User: The target is a DUF5072 domain-containing protein, possibly just one domain of it: MLKKLSILDMHVALKNKIEANTHLKCIDNVGVNEPSPFTFLEIVGMTEKNTKTMYVDEYIIHVHVISEPSNSSIGHYANISSVQEALTEYIRLPDGFELFKQASSGLISNYIEKETNERHAVLGFIFNVSYGFKIKI

The starting design is a 63-residue minibinder: QSSPRAKYRLRFFREILERAARGVEPEFARELLEIAAEVTLENYEEMLARLRRLEERMRRAAQ

This is the structural model for those sequences.
Amino acid sequence: MLKKLSILDMHVALKNKIEANTHLKCIDNVGVNEPSPFTFLEIVGMTEKNTKTMYVDEYIIHVHVISEPSNSSIGHYANISSVQEALTEYIRLPDGFELFKQASSGLISNYIEKETNERHAVLGFIFNVSYGFKIKI
Amino acid sequence: QSSPRAKYRLRFFREILERAARGVEPEFARELLEIAAEVTLENYEEMLARLRRLEERMRRAAQ
Repeated sequence: MLKKLSILDMHVALKNKIEANTHLKCIDNVGVNEPSPFTFLEIVGMTEKNTKTMYVDEYIIHVHVISEPSNSSIGHYANISSVQEALTEYIRLPDGFELFKQASSGLISNYIEKETNERHAVLGFIFNVSYGFKIKI
Repeated sequence: QSSPRAKYRLRFFREILERAARGVEPEFARELLEIAAEVTLENYEEMLARLRRLEERMRRAAQ
């Protein structure tokens, strides 16, 4: 039976990588009560990108980086850079799935929330995950 | 307690649900939008639990 990687499994793999390679928590929602700094993941889309020989899903993911208030942007850009670097490394998926392409879509937005002075960045990523072969090789 | 941080974050939680609703089947979209409309600081944990149950239903429907 050919099974797709669940959205939950993708979320957990990315969360574990971020938390292993950065000093930032990666939580599973926007963190209404969470003190900055932290990150969270938004899975923006998943589309079928099969090749001639492989079953492939493409995940479009936004990583939100929320940093504590500061007069300087240095800490915030350090947080952004650490997440970008973390997600250039190999990301292990459950058996039967292989992440064979990952690419940054860059810094999508970066702003200071005017009422709180927290800094909020959105980083874009595209991941291609194979989950089986169409033909015997 | 209603802090500026919590209010900002709650607004952003709603925005994320509204974006998600645009990419799903109509019955799931309606439920996402209902959560976005009903969520408050007082019921946030309840609405988050409701969202998690909805996400599980959506995952099962995709299989």

Where do they meet?

Reply: Binder helix 1 lies across the target's strands and neighboring loops. Its Phe12, Phe13 and Ile16 cover a largely hydrophobic patch around target Val30 and Phe40. Nearby target acids pair with binder arginines: Glu118 with Arg5 and Arg9, Glu113 with Arg11, and Glu42 with Arg19. From helix 3, binder Tyr44 and Leu48 meet target Asn29, while Arg52 pairs with target Asp28.

All structures and outcomes here are computed, and none has been checked by experiment.

User: What does G23R do to the starting design?

Reply: It is expected to hurt badly. Binder Gly23, in helix 1, has no lasting contact with the target, and the mutant cannot be placed reliably. A long, charged side chain may fit poorly here, but the contacts do not establish a cause.

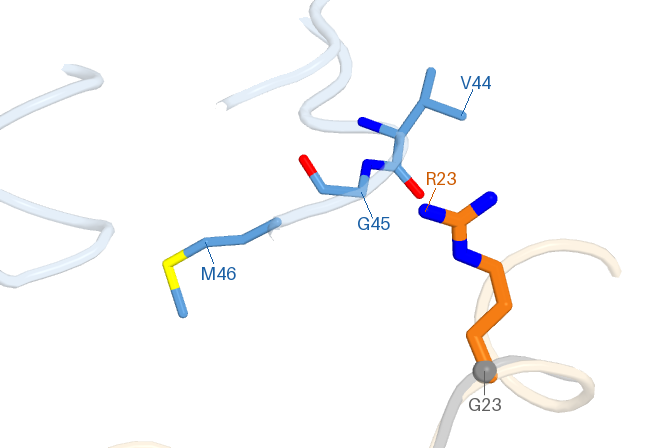
G23R is overlaid on the earlier pose near target Val44, Gly45 and Met46, with the old residue gray, the new one orange and the target's residues blue. Dashes in these pictures mark polar contacts in a single prediction; a bond that most other predictions lack is treated as absent in the text.

User: What about R9M+F12M?

Reply: The pair is expected to hurt. Besides its salt bridge, binder Arg9 hydrogen-bonds to the backbone of target Gly31 and Glu34, while binder Phe12 rests against target Val30, Phe40, His64 and His120. Methionine supplies neither those polar bonds nor a ring. The mutant's pose is uncertain, and either change could be responsible.

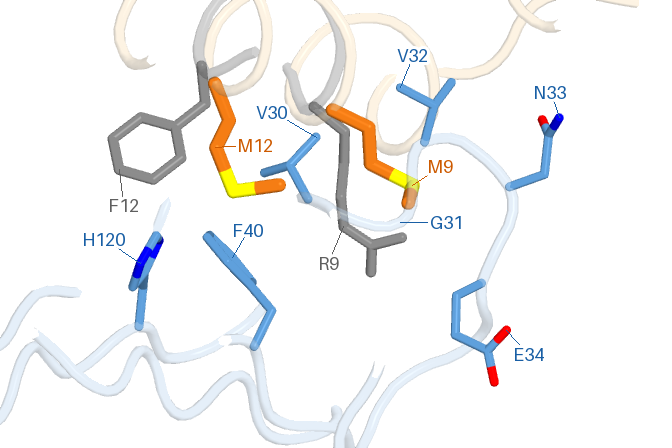
R9M+F12M is overlaid on the earlier pose near target Val30 through Glu34, Phe40 and His120.

User: And F12L+R19M?

Reply: This is expected to hurt severely. It shrinks the binder's side chain on the hydrophobic patch and removes the charge that pairs with target Glu42. No dependable pose emerges, and this mutant cannot separate the two effects.

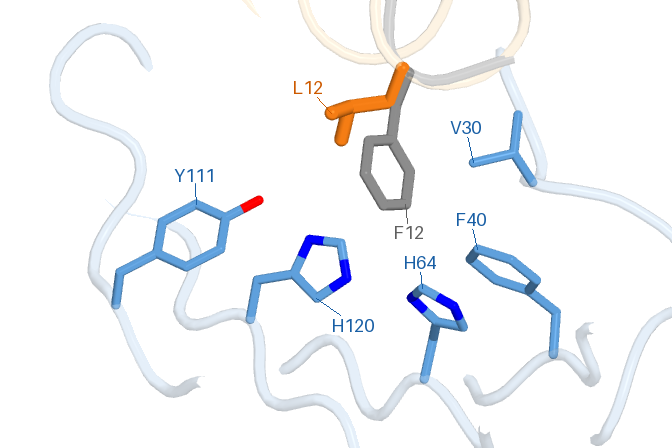
F12L is overlaid on the earlier pose near target Val30, Phe40, His64, Tyr111 and His120.

User: How does Y8L fare?

Reply: It is expected to hurt a great deal. Binder Tyr8 hydrogen-bonds to target Tyr111 and His120 and leans on Glu113. Leucine has no hydroxyl for those bonds, which may be why the mutant finds no clear placement.

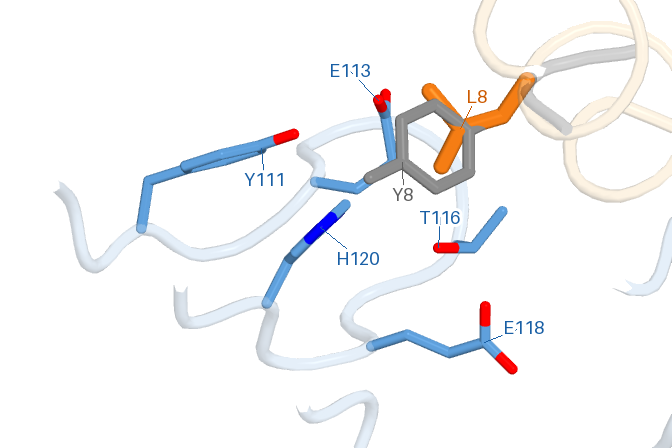
Y8L is overlaid on the earlier pose near target Tyr111, Glu113 and His120.

User: What happens with Y8L+L51K?

Reply: Together they are expected to help, and this mutant becomes the running best. Binder Leu8 gives up tyrosine's hydrogen bonds and sits against target Glu113 and Thr116. In helix 3, where Leu51 has no regular contact, Lys51 donates hydrogen bonds to target Asn29 and the Asp28 backbone. Elsewhere, binder Phe12 trades target Val30 and His64 for Phe38. Since Y8L alone is unfavorable, L51K makes the difference, plausibly by securing helix 3 to that target loop.

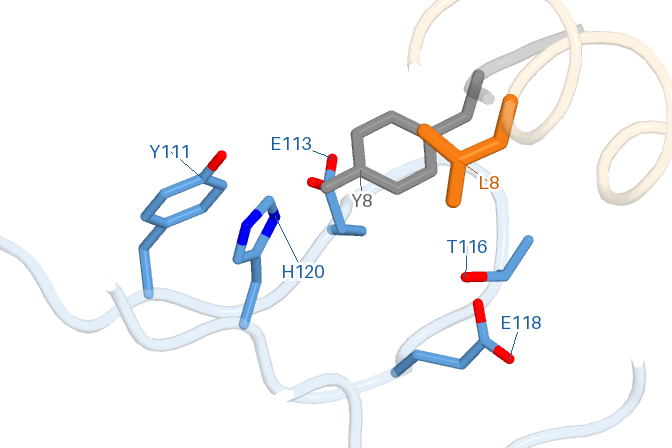
Y8L is shown beside target Tyr111, Glu113, Thr116 and His120.

User: From there, what does R11P do?

Reply: It is expected to hurt sharply. Binder Arg11 forms a salt bridge with target Glu113. Proline removes the charge and may also kink helix 1, since it lacks a backbone hydrogen-bond donor. The mutant's position is unresolved.

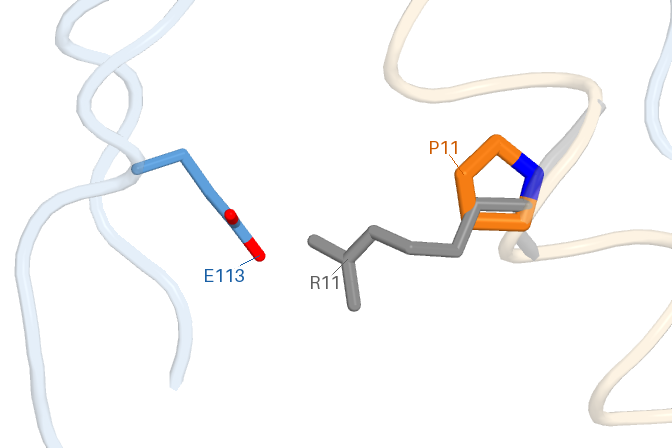
R11P is overlaid on the earlier pose beside target Glu113.

User: How about R9N?

Reply: That is expected to hurt. Binder Arg9 lies along target Val30, Val32 and Phe38, bonds to the Glu34 backbone and pairs with Glu118. Asparagine is neutral and probably too short to cover the same ground, though its own contacts are uncertain.

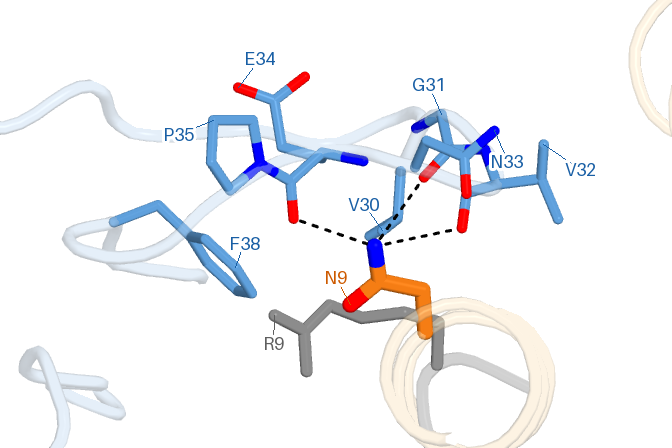
R9N is shown with target Val30 through Pro35 and Phe38.

User: And F13Q?

Reply: It is expected to hurt greatly. Binder Phe13 has no consistent target contact in the running best, and the mutant has no trustworthy pose, so contacts do not explain this. The ring may support the binder's own fold.

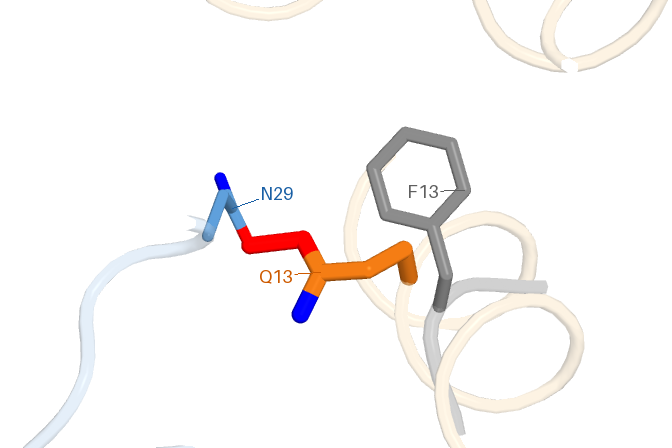
F13Q is shown near target Asn29.

User: What does F12L do on this background?

Reply: It is expected to help substantially, and joins Y8L+L51K in the running best. Binder Phe12 touches target Phe38, Phe40, Ile66 and His120, whereas Leu12 meets Val30 and Phe40 in a shifted pose. Binder Arg9 regains its bond to the target Gly31 backbone, and binder Arg5 moves from target Asn33 to Pro35, while some contacts with target Glu115 and Thr116 lapse.

The smaller side chain may let helix 1 settle more comfortably. The poor result for F12L+R19M could therefore reflect R19M, the different background, or both.

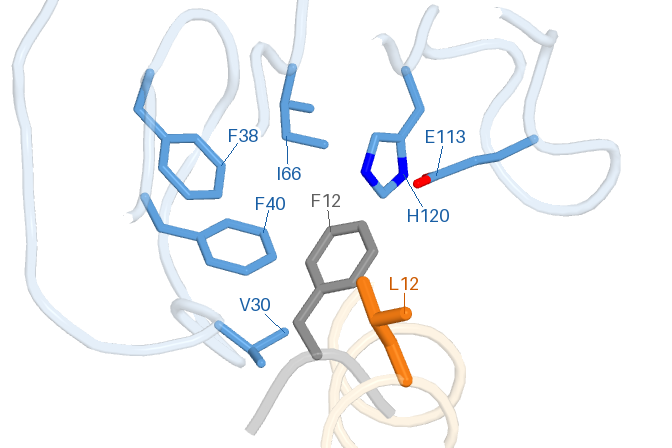
F12L is shown among target Val30, Phe38, Phe40, Ile66 and His120.

User: What about A6Q?

Reply: This change is expected to help and is carried forward into the running best. Binder Ala6 only grazes target Val32 and Asn33, while the longer, polar Gln6 hydrogen-bonds to Asn33. Binder Leu10 and Tyr44 also gain packing against target Val32 and Asn29, respectively. A closer fit to this loop seems to outweigh binder Leu12 leaving target Phe40.

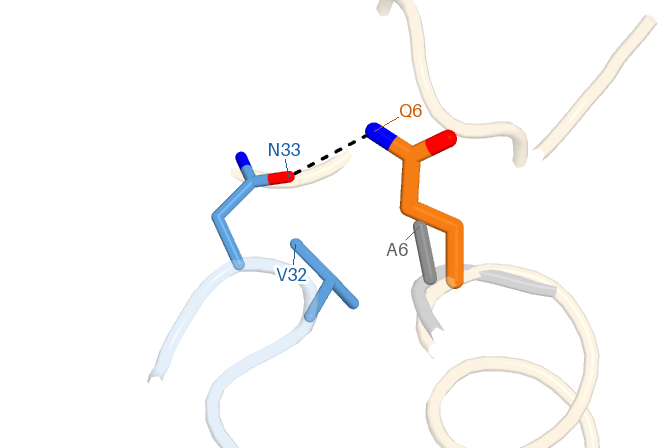
A6Q is shown beside target Val32 and Asn33.

User: How does R11N+A62E compare?

Reply: It is expected to hurt heavily. Binder Arg11 now pairs with both target Glu113 and Glu115, salt bridges that asparagine cannot form. Near the binder's end, Ala62 just brushes target Lys4. Glutamate might complement that lysine, but no reliable pose supports this, and neither change is isolated.

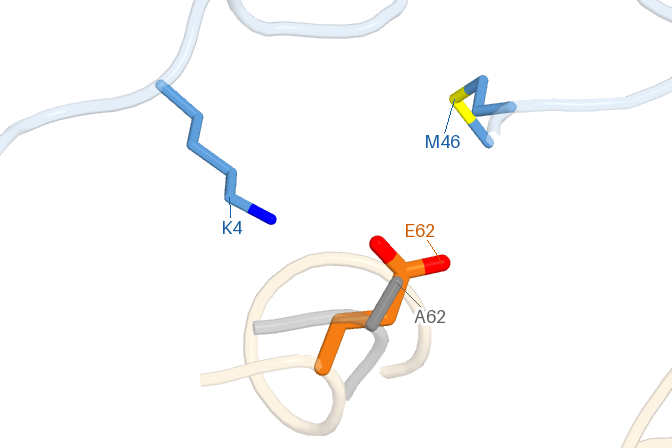
A62E is shown near target Lys4 and Met46.

User: And E56D+R59Y?

Reply: These are expected to hurt considerably. In binder helix 3, Glu56 hydrogen-bonds to the target Ile7 backbone, while the shorter Asp56 holds no stable contact. Binder Arg59 lies against target Ser6, Ile7 and Met46, whereas Tyr59 meets Ser6 and Leu8. The pose shifts, and binder Arg9 loses target Val30 and Gly31, so part of the cost may arise far from the changes themselves.

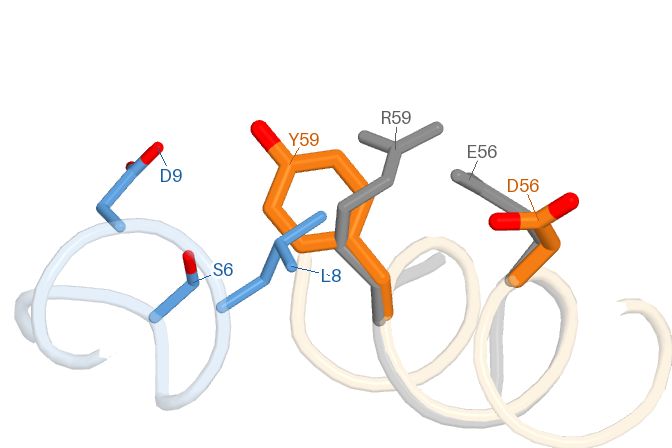
E56D+R59Y is shown near target Ser6, Leu8 and Asp9, with the old binder overlaid on the new pose.

User: What does L41V do?

Reply: It is expected to make little difference, so the running best keeps Leu41. Either side chain in this binder loop touches target Val32, and binder Gln6 also reaches Val32 in the mutant. The position appears to tolerate a smaller hydrophobic residue.

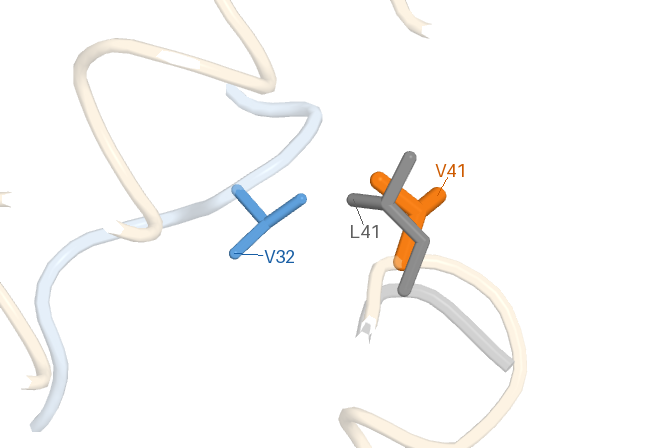
L41V is shown beside target Val32.

User: How about R11V?

Reply: It is expected to hurt badly. The salt bridges to target Glu113 and Glu115 disappear, and the binder adopts a different pose with Val11 against target Glu42. Along with the proline and asparagine mutants, this suggests that Arg11's charge helps set the position of helix 1.

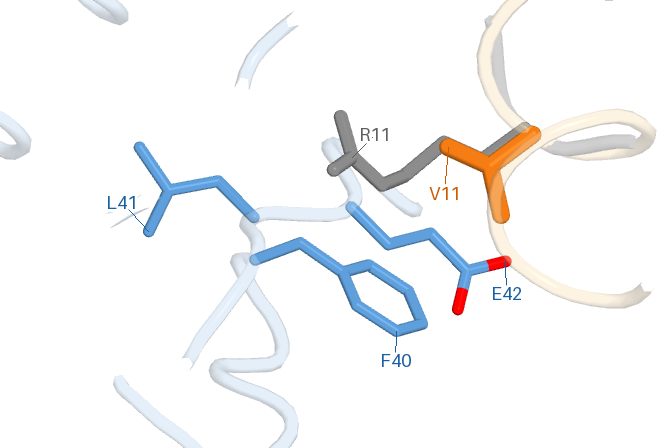
R11V is shown near target Phe40, Leu41 and Glu42, with the old binder overlaid on the new pose.

User: What happens with R19M+E55K?

Reply: The combination is expected to hurt severely. Methionine cannot keep binder Arg19's salt bridge to target Glu42, and E55K reverses a helix 3 charge that only skims target Ile7. The mutant cannot be positioned with confidence. Both mutants containing R19M fare poorly, which hints that the bridge matters, though neither tests it alone.

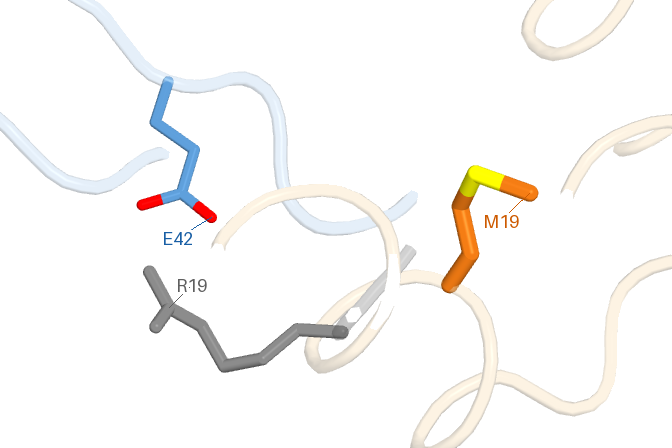
R19M is overlaid on the earlier pose beside target Glu42.

User: And L8K?

Reply: It is expected to hurt a lot. Binder Leu8 rests against target Glu113 and Glu115, whereas Lys8 forms a salt bridge with Glu113 and a hydrogen bond to His120. However, the pose shifts: binder Arg5 loses its bridge to target Glu118, and binder Arg9 loses target Val30 and its bond to Gly31. The new bonds seem to come at the expense of more useful ones.

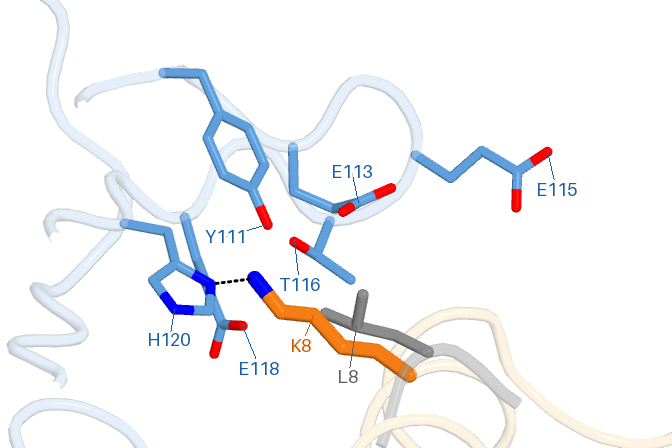
L8K is shown among target Glu113, Glu115, Thr116, Glu118 and His120.

User: What about L10F?

Reply: It is expected to hurt. Like Leu10, binder Phe10 touches target Val32, and binder Gln6 and Leu8 even gain contacts with target Val32 and Thr116, respectively. These contacts do not account for the result, although the larger ring may fit less easily.

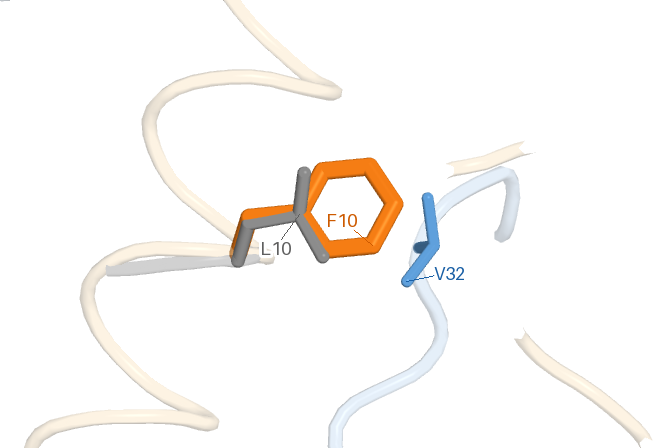
L10F is shown beside target Val32.

User: Which design comes out best overall?

Reply: The one carrying A6Q+Y8L+F12L+L51K: QSSPRQKLRLRLFREILERAARGVEPEFARELLEIAAEVTLENYEEMLARKRRLEERMRRAAQ

Its interface is confidently modelled and predicted to be far better than the starting one. Some contacts differ from those seen when each change first appears: binder Leu12 now lies against target His120, Phe13 again touches target Val30, and Lys51 is no longer among the steady contacts.

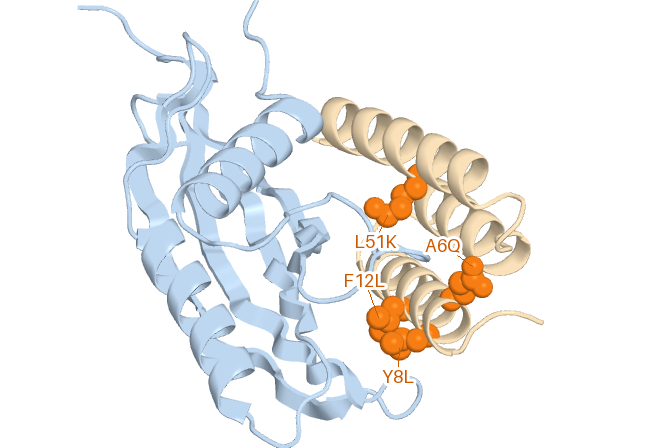
The whole final complex shows the target in pale blue and the binder in pale orange, with the side chains of A6Q+Y8L+F12L+L51K as orange spheres.

User: What does this target want from a binder?

Reply: The predictions favor a helix with a hydrophobic center and arginines that reach the surrounding acids. Binder Arg5 and Arg9 pair with target Glu118, Arg11 with target Glu113 and Glu115, and Arg19 with target Glu42. Single changes support Arg9 and Arg11 most directly. Between these charges, the favored binder keeps Phe13 and Ile16 and has leucine at 8, 10 and 12, with Leu8 favored only in the company of Lys51.

The target loop from Asp28 to Pro35 suits a mix of polar and nonpolar partners. Binder Gln6, Arg9 and Tyr44 supply hydrogen bonds, Arg52 a salt bridge, and Leu10 and either leucine or valine at 41 cover target Val32. Farther along helix 3, binder Glu56 and Arg59 hold the region around target Ile7.

The predictions argue against removing the interface arginines, placing proline at binder position 11 or glutamine at 13, and adding bulk at 10 or 23. They also disfavor lysine at 8, where an attractive new salt bridge comes with the loss of established contacts.